# Designing a minibinder against a DUF982 protein

The target is a DUF982 domain-containing protein from Hyphomicrobiales bacteria, and the sequence used here may be just one domain of it. Its binding site spans helices and adjoining loops, mixing nonpolar side chains with charged and polar ones.

Target sequence: MRTELDTKQFAEPVLVRLSSGIVSIGSVQEASDLLASVEWPGPRDELHANALETCLKVLDGHRSTGDARARLVDAALAAGIYSDAVR

The starting minibinder, 91 residues long, faces this site with its second and third helices: MEEFKREIIEELRKVYEEYRKEFPEKDDPVAFFLEFQIRRFSEAETLEDYERVKRHFIDLMKIQKPSEEQLVYLRKFLALLDRFIERLRSQ

A model of the two together, with the target as the first chain:
């Protein structure tokens, strides 16, 4: 079982609206998995590519988790799936 | 190694083009993935960079749950990455 330290946790999760409902993305590993998956509903454009690349660089120890989170948020906003639901 | 890298990039692009002929759909996640990894390979400079490209290729390939038909292309791509890395390690 993978620990949270192995996945590079975000200080605050990113909520995204998928076909399965609102999903909480709490780590860089979860972000990279989503961005690479068939479940990503938006276009695979430059914002998407930049988010995935940044996530991979964080997992390699070359970027901060905050950078990856910001790029995921940028991509999610562009794809229309970003959620700031409080519930 | 510059000439060999150029040869490998040419072969990687050929795999991508052959994949796109069989799977021409817009927004195909495997097509995006192949193109994404070609860019990362092209920008790589150190053995560590190339090994990261390979590691990420393997990890992300599993997430995409490719069909057997798509796996033909992904295996060809991986074999090319391995050829380059093996040559680089032998120096």
């Amino acid at each position: 079982m993978r620990t949270e330290l192995d996945t590079k946790q975000f200080a605050e999760p990113v909520l995204v609206r998928l076909s399965s409902g609102i999903v909480s993305i709490g780590s860089v590993q979860e972000a990279s998995d989503l961005l690479a998956s068939v479940e990503w509903p938006g276009p695979r454009d430059e914002l998407h590519a930049n988010a995935l690349e940044t996530c991979l660089k964080v997992l390699d120890g070359h970027r901060s988790t905050g950078d990856a989170r910001a790029r995921l948020v940028d991509a999610a906003l562009a794809a229309g799936i970003y959620s700031d639901a409080v519930r | 190694m510059e000439e060999f890298k150029r040869e490998i990039i040419e072969e990687l692009r050929k795999v991508y083009e052959e994949y796109r002929k069989e799977f021409p759909e817009k927004d195909d996640p495997v097509a995006f993935f192949l193109e994404f990894q070609i860019r990362r390979f092209s920008e790589a400079e150190t053995l560590e960079d190339y090994e990261r490209v390979k590691r990420h290729f393997i990890d992300l390939m599993k997430i995409q749950k490719p069909s057997e038909e798509q796996l033909v292309y992904l295996r060809k791509f991986l074999a090319l990455l391995d050829r380059f890395i093996e040559r680089l390690r032998s120096q």

Every structure and binding outcome here is a computed prediction, with no experimental measurement behind it. Each round makes one or more replacements in the binder and compares the variant with the best design so far.

## Round 1: F36->Y

What happens when F36, in the binder's second helix, gains a hydroxyl group?

Result: The variant is a far poorer predicted binder. F36 lies against the target's A49, L52, E53 and L56, whereas the tyrosine variant cannot be placed reliably on the target. Burying a hydroxyl without a hydrogen-bond partner is costly, which may be the trouble on this mostly nonpolar patch.

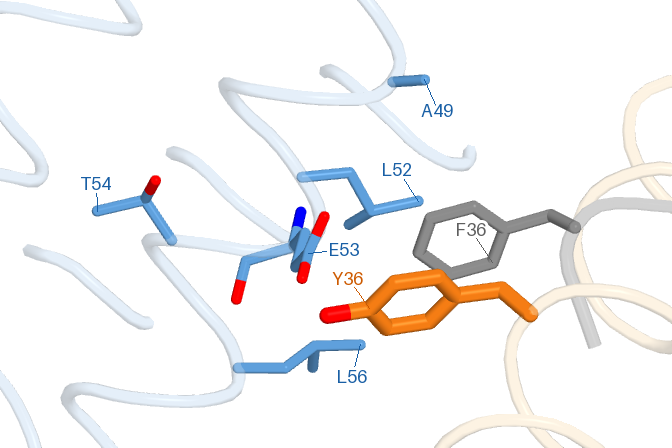
F36->Y beside target A49, L52, E53 and L56, with the old side chain gray, the new one orange and target residues blue. The close-ups each come from a single predicted structure, whose polar contacts are dashed; only those that persist from model to model count as bonds in the text.

## Round 2: P29->E

How does glutamate compare with proline at position 29, early in the same helix?

Result: This is a much poorer predicted binder. P29 rests against the target's V38 and R44. Glutamate might in principle pair with that arginine, but no dependable binding arrangement emerges. A compact nonpolar residue probably suits the space beside V38 better than a long, charged one.

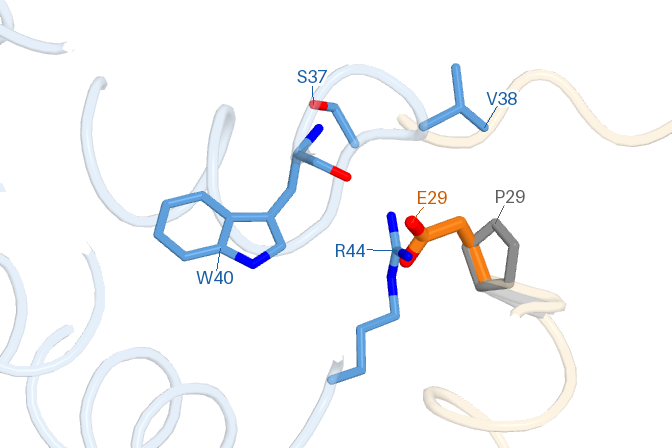
P29->E laid onto the earlier design's pose, near target V38 and R44.

## Round 3: F36->K + L60->I

What follows from lysine at 36 together with isoleucine at 60, in the third helix?

Result: The pair gives a far poorer predicted binder, with no trustworthy placement. Lysine could conceivably reach the target's E53, but it removes the ring that covers the neighboring leucines. Isoleucine moves the branch point of L60, which touches target A36 and L56. Either change could be responsible.

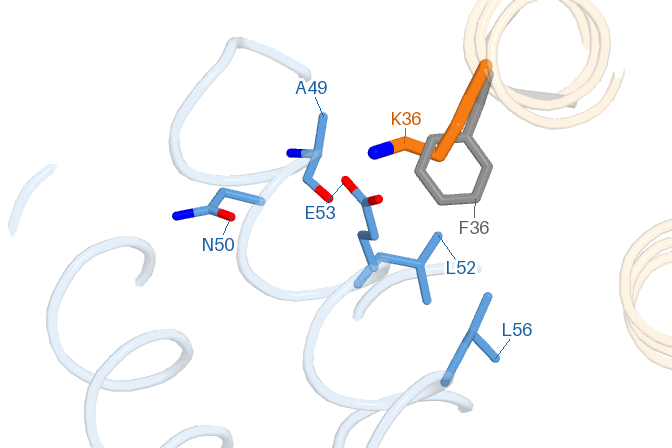
F36->K laid onto the earlier design's pose, near target A49, L52, E53 and L56.

## Round 4: R52->K + L60->M

How do two conservative replacements in the third helix fare?

Result: They make a poorer predicted binder. K52 keeps the arginine's contact and salt bridge with target D60 but loses its hydrogen bond to H62. M60 still touches target A36 but no longer L56. Charge and nonpolar character are preserved, so shape and reach seem to matter, though the two losses cannot be weighed separately.

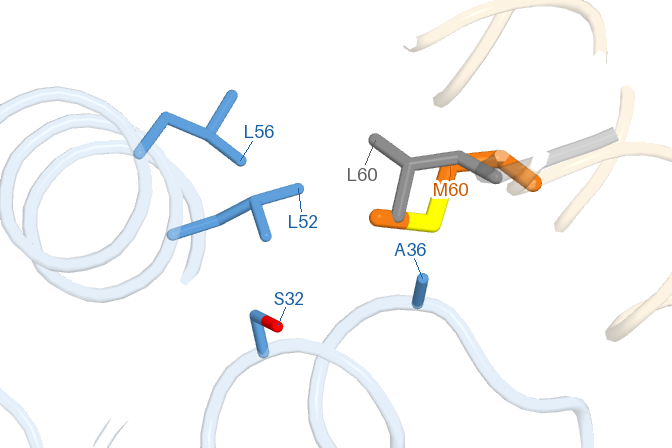
L60->M among target S32, A36, L52 and L56.

## Round 5: P29->A + F36->M

What do alanine at 29 and methionine at 36 do to the second helix's binding face?

Result: The design becomes a much poorer predicted binder, and its position on the target is uncertain. Alanine offers less surface than proline to target V38 and R44. Methionine is nonpolar but lacks the flat, rigid face that phenylalanine presents to L52 and L56. This round alone cannot divide the blame.

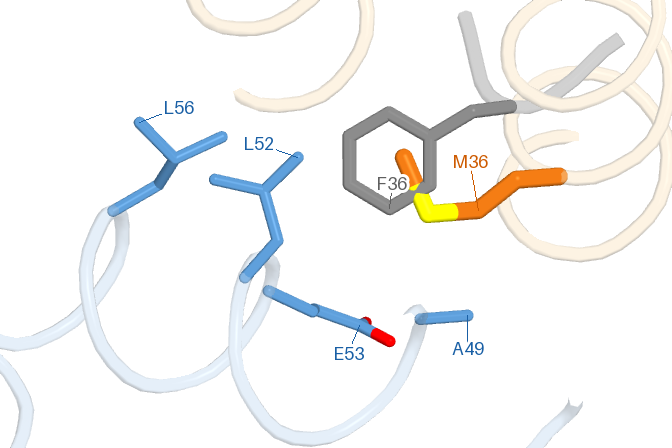
F36->M beside target A49, L52, E53 and L56.

## Round 6: F32->Y + H56->Y

What is the effect of tyrosines at 32, in the second helix, and 56, in the third?

Result: A far poorer predicted binder emerges, without a reliable docking position. F32 normally nestles against target R44, H48 and A49, while the binder's H56 touches target L56 and hydrogen-bonds to D60. Both new side chains are longer, so crowding at either place is plausible.

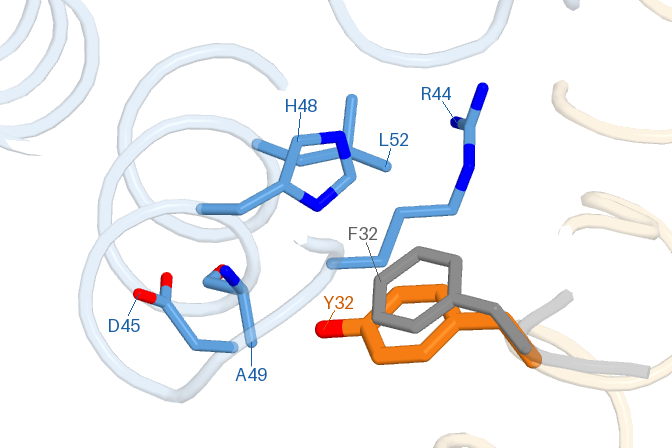
F32->Y beside target R44, H48, A49 and L52.

## Round 7: F32->H + R52->N

What if position 32 takes histidine and position 52 asparagine?

Result: This too is a far poorer predicted binder, with no settled placement. Histidine brings a smaller, more polar ring to the surface around target A49. Asparagine cannot form arginine's salt bridge with D60 and may fall short of H62. Both interface helices change at once, leaving the cause unresolved.

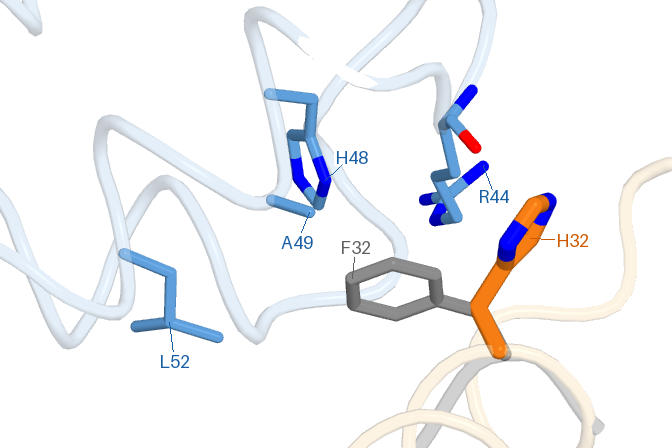
F32->H laid onto the earlier design's pose, near target R44, H48, A49 and L52.

## Round 8: L60->Y

How does an aromatic ring fare in place of the third helix's L60?

Result: Tyrosine yields a much poorer predicted binder. Leucine fits against target A36 and L56, but the variant has no convincing bound arrangement. The space probably cannot accommodate a large ring with a polar tip. Isoleucine and methionine also accompanied losses here, but only tyrosine is tested alone.

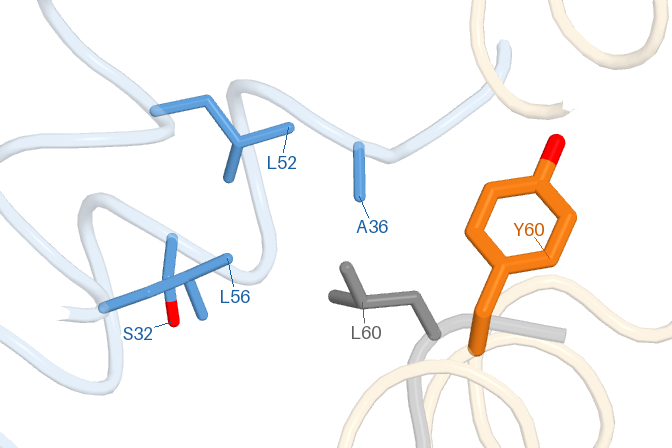
L60->Y laid onto the earlier design's pose, near target S32, A36, L52 and L56.

## Round 9: H56->F + I63->V

What comes of phenylalanine at 56 and valine at 63, both in the third helix?

Result: Together they produce a far poorer predicted binder, whose placement is unreliable. Phenylalanine cannot supply histidine's hydrogen bond to target D60. Valine trims a carbon from I63, which lies against target D33, A36 and S37. The lost hydrogen bond is a reasonable suspect, but it is not isolated.

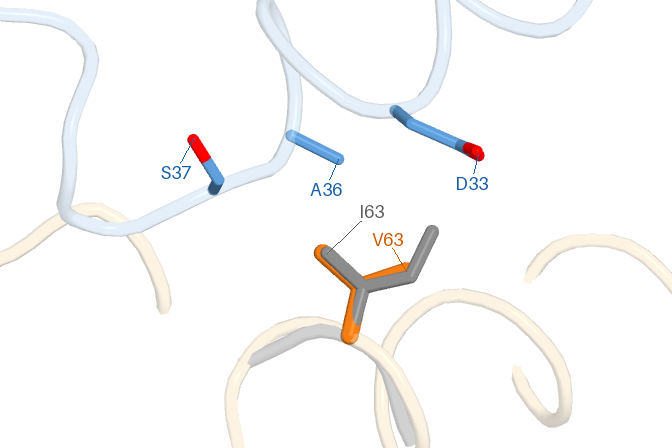
I63->V laid onto the earlier design's pose, near target D33, A36 and S37.

## Round 10: F32->S

What does a small polar residue do at position 32?

Result: Serine makes the design a much poorer predicted binder, again with no dependable position on the target. It removes the ring that meets target R44, H48 and A49. As a lone replacement, it shows that the prediction depends on this side chain, probably for its broad nonpolar surface.

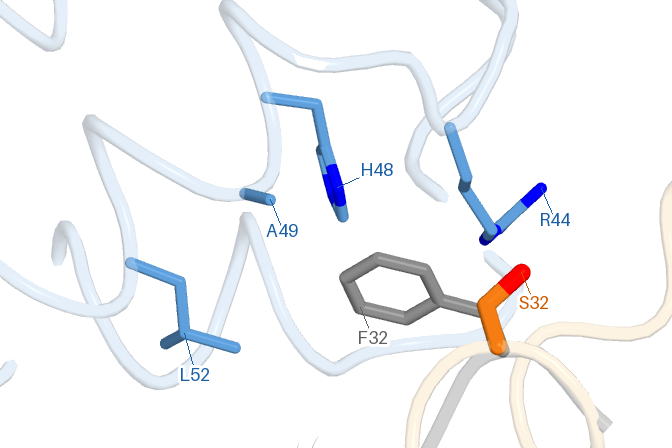
F32->S laid onto the earlier design's pose, near target R44, H48, A49 and L52.

## Round 11: D59->Y

How does the design respond when D59, in the third helix, becomes tyrosine?

Result: It is a better predicted binder and becomes the best design so far. The aspartate has no steady target contact. Y59 hydrogen-bonds to target Q29, S32 and D33, including the backbone of D33, and leans against L56. The binder's L60 loses contact with target A36.

Tyrosine seems to suit this boundary between polar and nonpolar surface, with partners for both its hydroxyl and its ring. Removing a negative charge near D33 may also help.

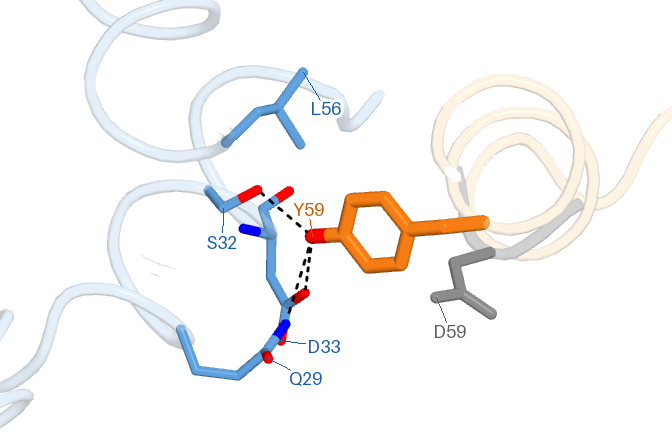
D59->Y beside target Q29, S32, D33 and L56.

## Round 12: R40->N

With Y59 carried forward, what does asparagine do at position 40 of the second helix?

Result: The variant is a poorer predicted binder. R40 only grazes target E53 and L56, and N40 keeps just a faint contact with E53. Such slight contacts explain little, but a long, positive side chain near the acidic E53 may help even without close packing.

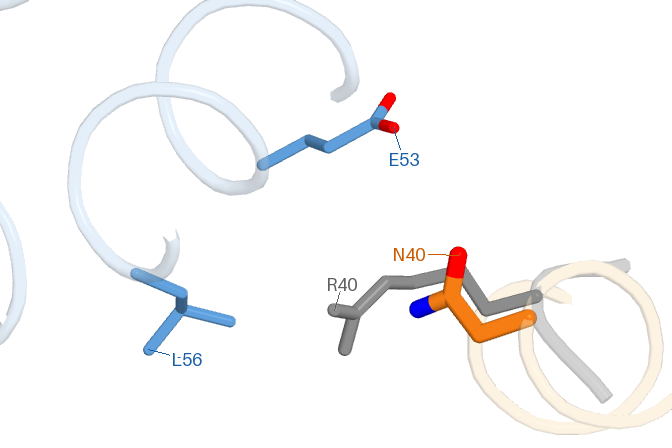
R40->N near target E53 and L56.

## Round 13: E25->K + I63->V

What happens when a charge reversal in the loop before the second helix accompanies valine at 63?

Result: The combination is a better predicted binder, and both replacements are kept. Neither glutamate nor lysine at 25 steadily touches the target. In this background I63 meets target D33 and A36, whereas V63 meets A36 and S37. Elsewhere, the binder's D27 gains a salt bridge and a hydrogen bond to the backbone of target R44, and its F33 reaches target A36.

Lysine might help position the loop, but neither replacement can claim the credit alone. Valine's acceptance here does strengthen the suspicion against H56->F in round 9.

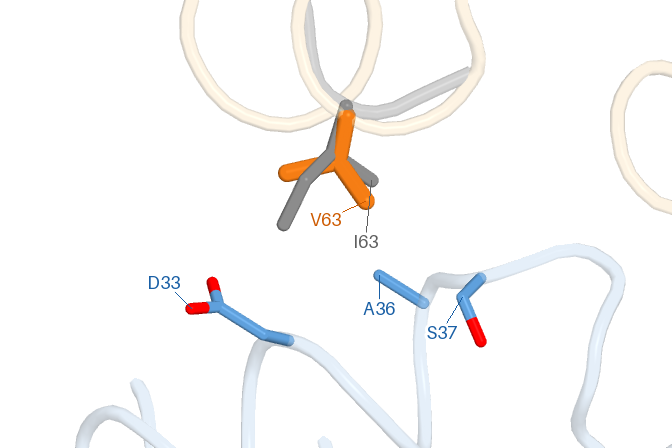
I63->V beside target D33, A36 and S37.

## Round 14: P29->F + Q64->L

How do more hydrophobic residues fare at 29, in the second helix, and 64, in the third?

Result: They give a far poorer predicted binder. F29 still touches target V38 and R44, but L64 only brushes A36 and cannot make glutamine's hydrogen bond to its backbone. The binder's D27 loses its bonds to R44, and F33 leaves A36.

New contacts from binder H56, Y59 and V63 to target D60, Q29 and D33, respectively, evidently do not compensate. The bulky ring may displace the loop, although the missing glutamine could matter as much.

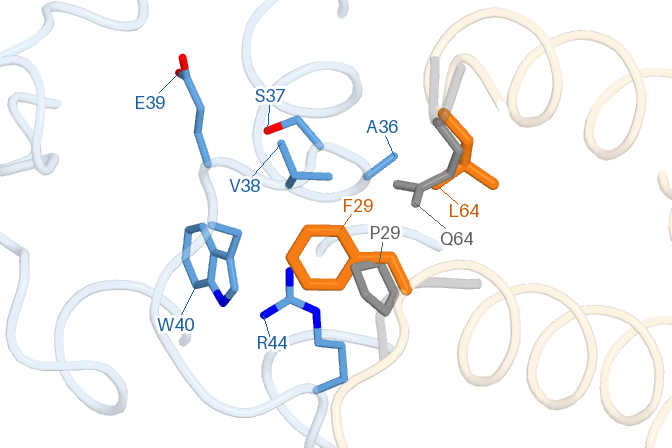
P29->F + Q64->L near target A36, S37, V38 and R44.

## Round 15: L12->M + P29->A

What results from methionine at 12, in the first helix, combined with alanine at 29?

Result: This is a better predicted binder and takes over as the best design so far. Position 12 has no steady target contact before or after. A29 keeps proline's contact with target R44 but loses V38. The binder's D27 now touches target P43, while R40 loses a salt bridge to E53.

A small residue may let the loop settle closer, though methionine could contribute indirectly. Alanine's acceptance points toward F36->M as the problem in round 5, bearing in mind that the background differs.

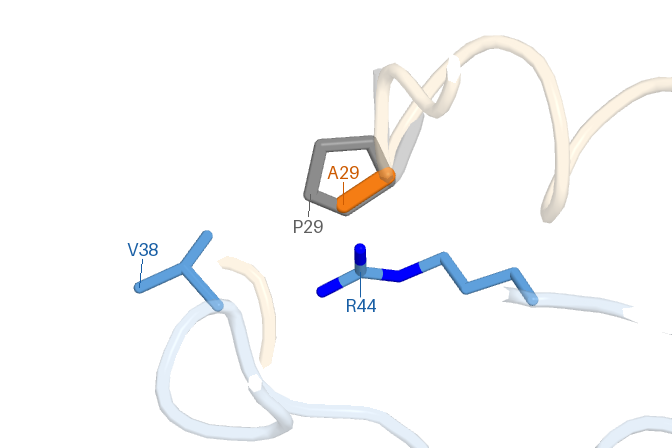
P29->A beside target V38 and R44.

## Round 16: F36->A

In this updated design, what is the effect of alanine at 36?

Result: It leaves a much poorer predicted binder that cannot be docked with confidence. A methyl group cannot cover target A49, L52, E53 and L56 as the ring does. Together with the tyrosine, lysine and methionine variants, this suggests that the patch favors both phenylalanine's shape and its lack of polarity.

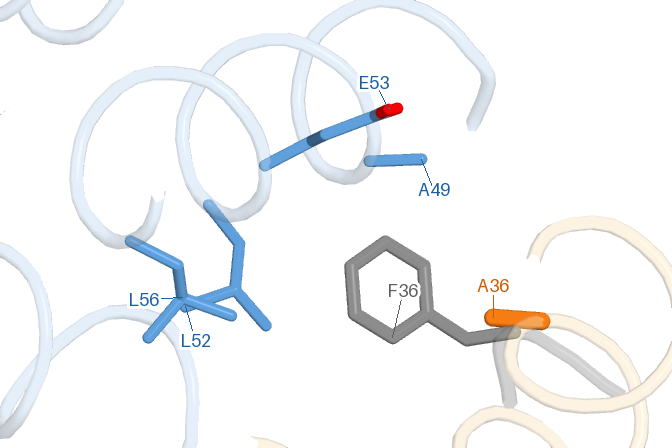
F36->A beside target A49, L52, E53 and L56.

## Round 17: F33->A

And what is the effect of alanine at 33, in the same helix?

Result: The design is a better predicted binder, so A33 stays. By this stage F33 has no steady target contact, and neither does alanine. The binder's R40 regains its salt bridge with target E53, while Y59 gains a hydrogen bond to the backbone of S32 and loses the one to Q29. Removing the ring may let the helices adjust, but no direct contact explains the gain.

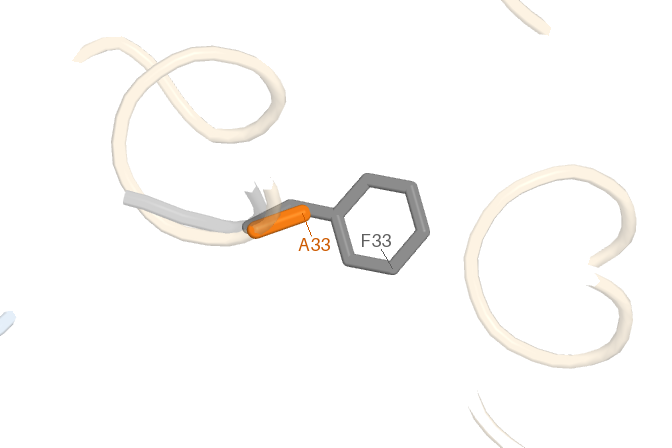
F33->A, with no target residue close enough to be drawn.

## What this target wants from a binder

The best design overall carries L12->M + E25->K + P29->A + F33->A + D59->Y + I63->V. It is a far better predicted binder than the starting design, with a confidently modelled interface.

Final sequence: MEEFKREIIEEMRKVYEEYRKEFPKKDDAVAFALEFQIRRFSEAETLEDYERVKRHFIYLMKVQKPSEEQLVYLRKFLALLDRFIERLRSQ

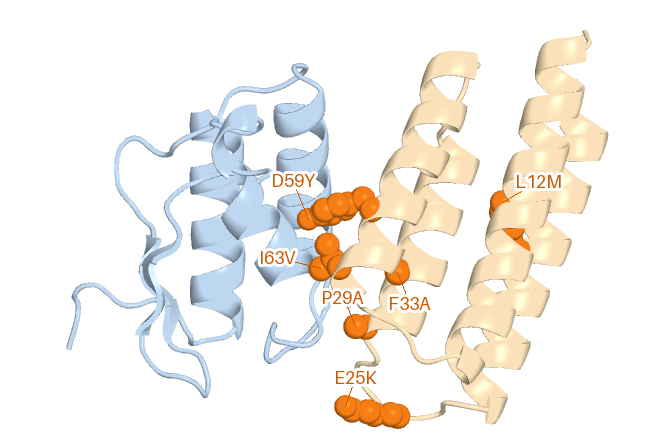
The final complex, with the target pale blue, the binder pale orange and side chains that differ from the start as orange spheres.

The predictions favor a nonpolar center built from the binder's F32 and F36, covering the target from R44 and H48 through A49 and L52 to L56. Tyrosine at binder position 59 links that surface to target S32 and D33. Compact nonpolar residues suit position 29, beside target V38 in the final model, and position 63, beside D33, A36 and S37. Leucine remains the preferred residue at 60, and position 33 needs no ring.

Around this center, they favor matched polar partners: binder D27 for target R44, R40 for E53, R52, R55 and H56 around D60 and H62, and Q64 for the backbone of A36. Support for these varies, since only R40 is replaced alone, and D27 and R55 are never replaced.

The predictions argue against shrinking either central phenylalanine or making it more polar, placing glutamate at 29, or putting tyrosine at 60. More tentatively, they discourage bulk at 29 and replacements that give up the hydrogen bonds at 52, 56 and 64.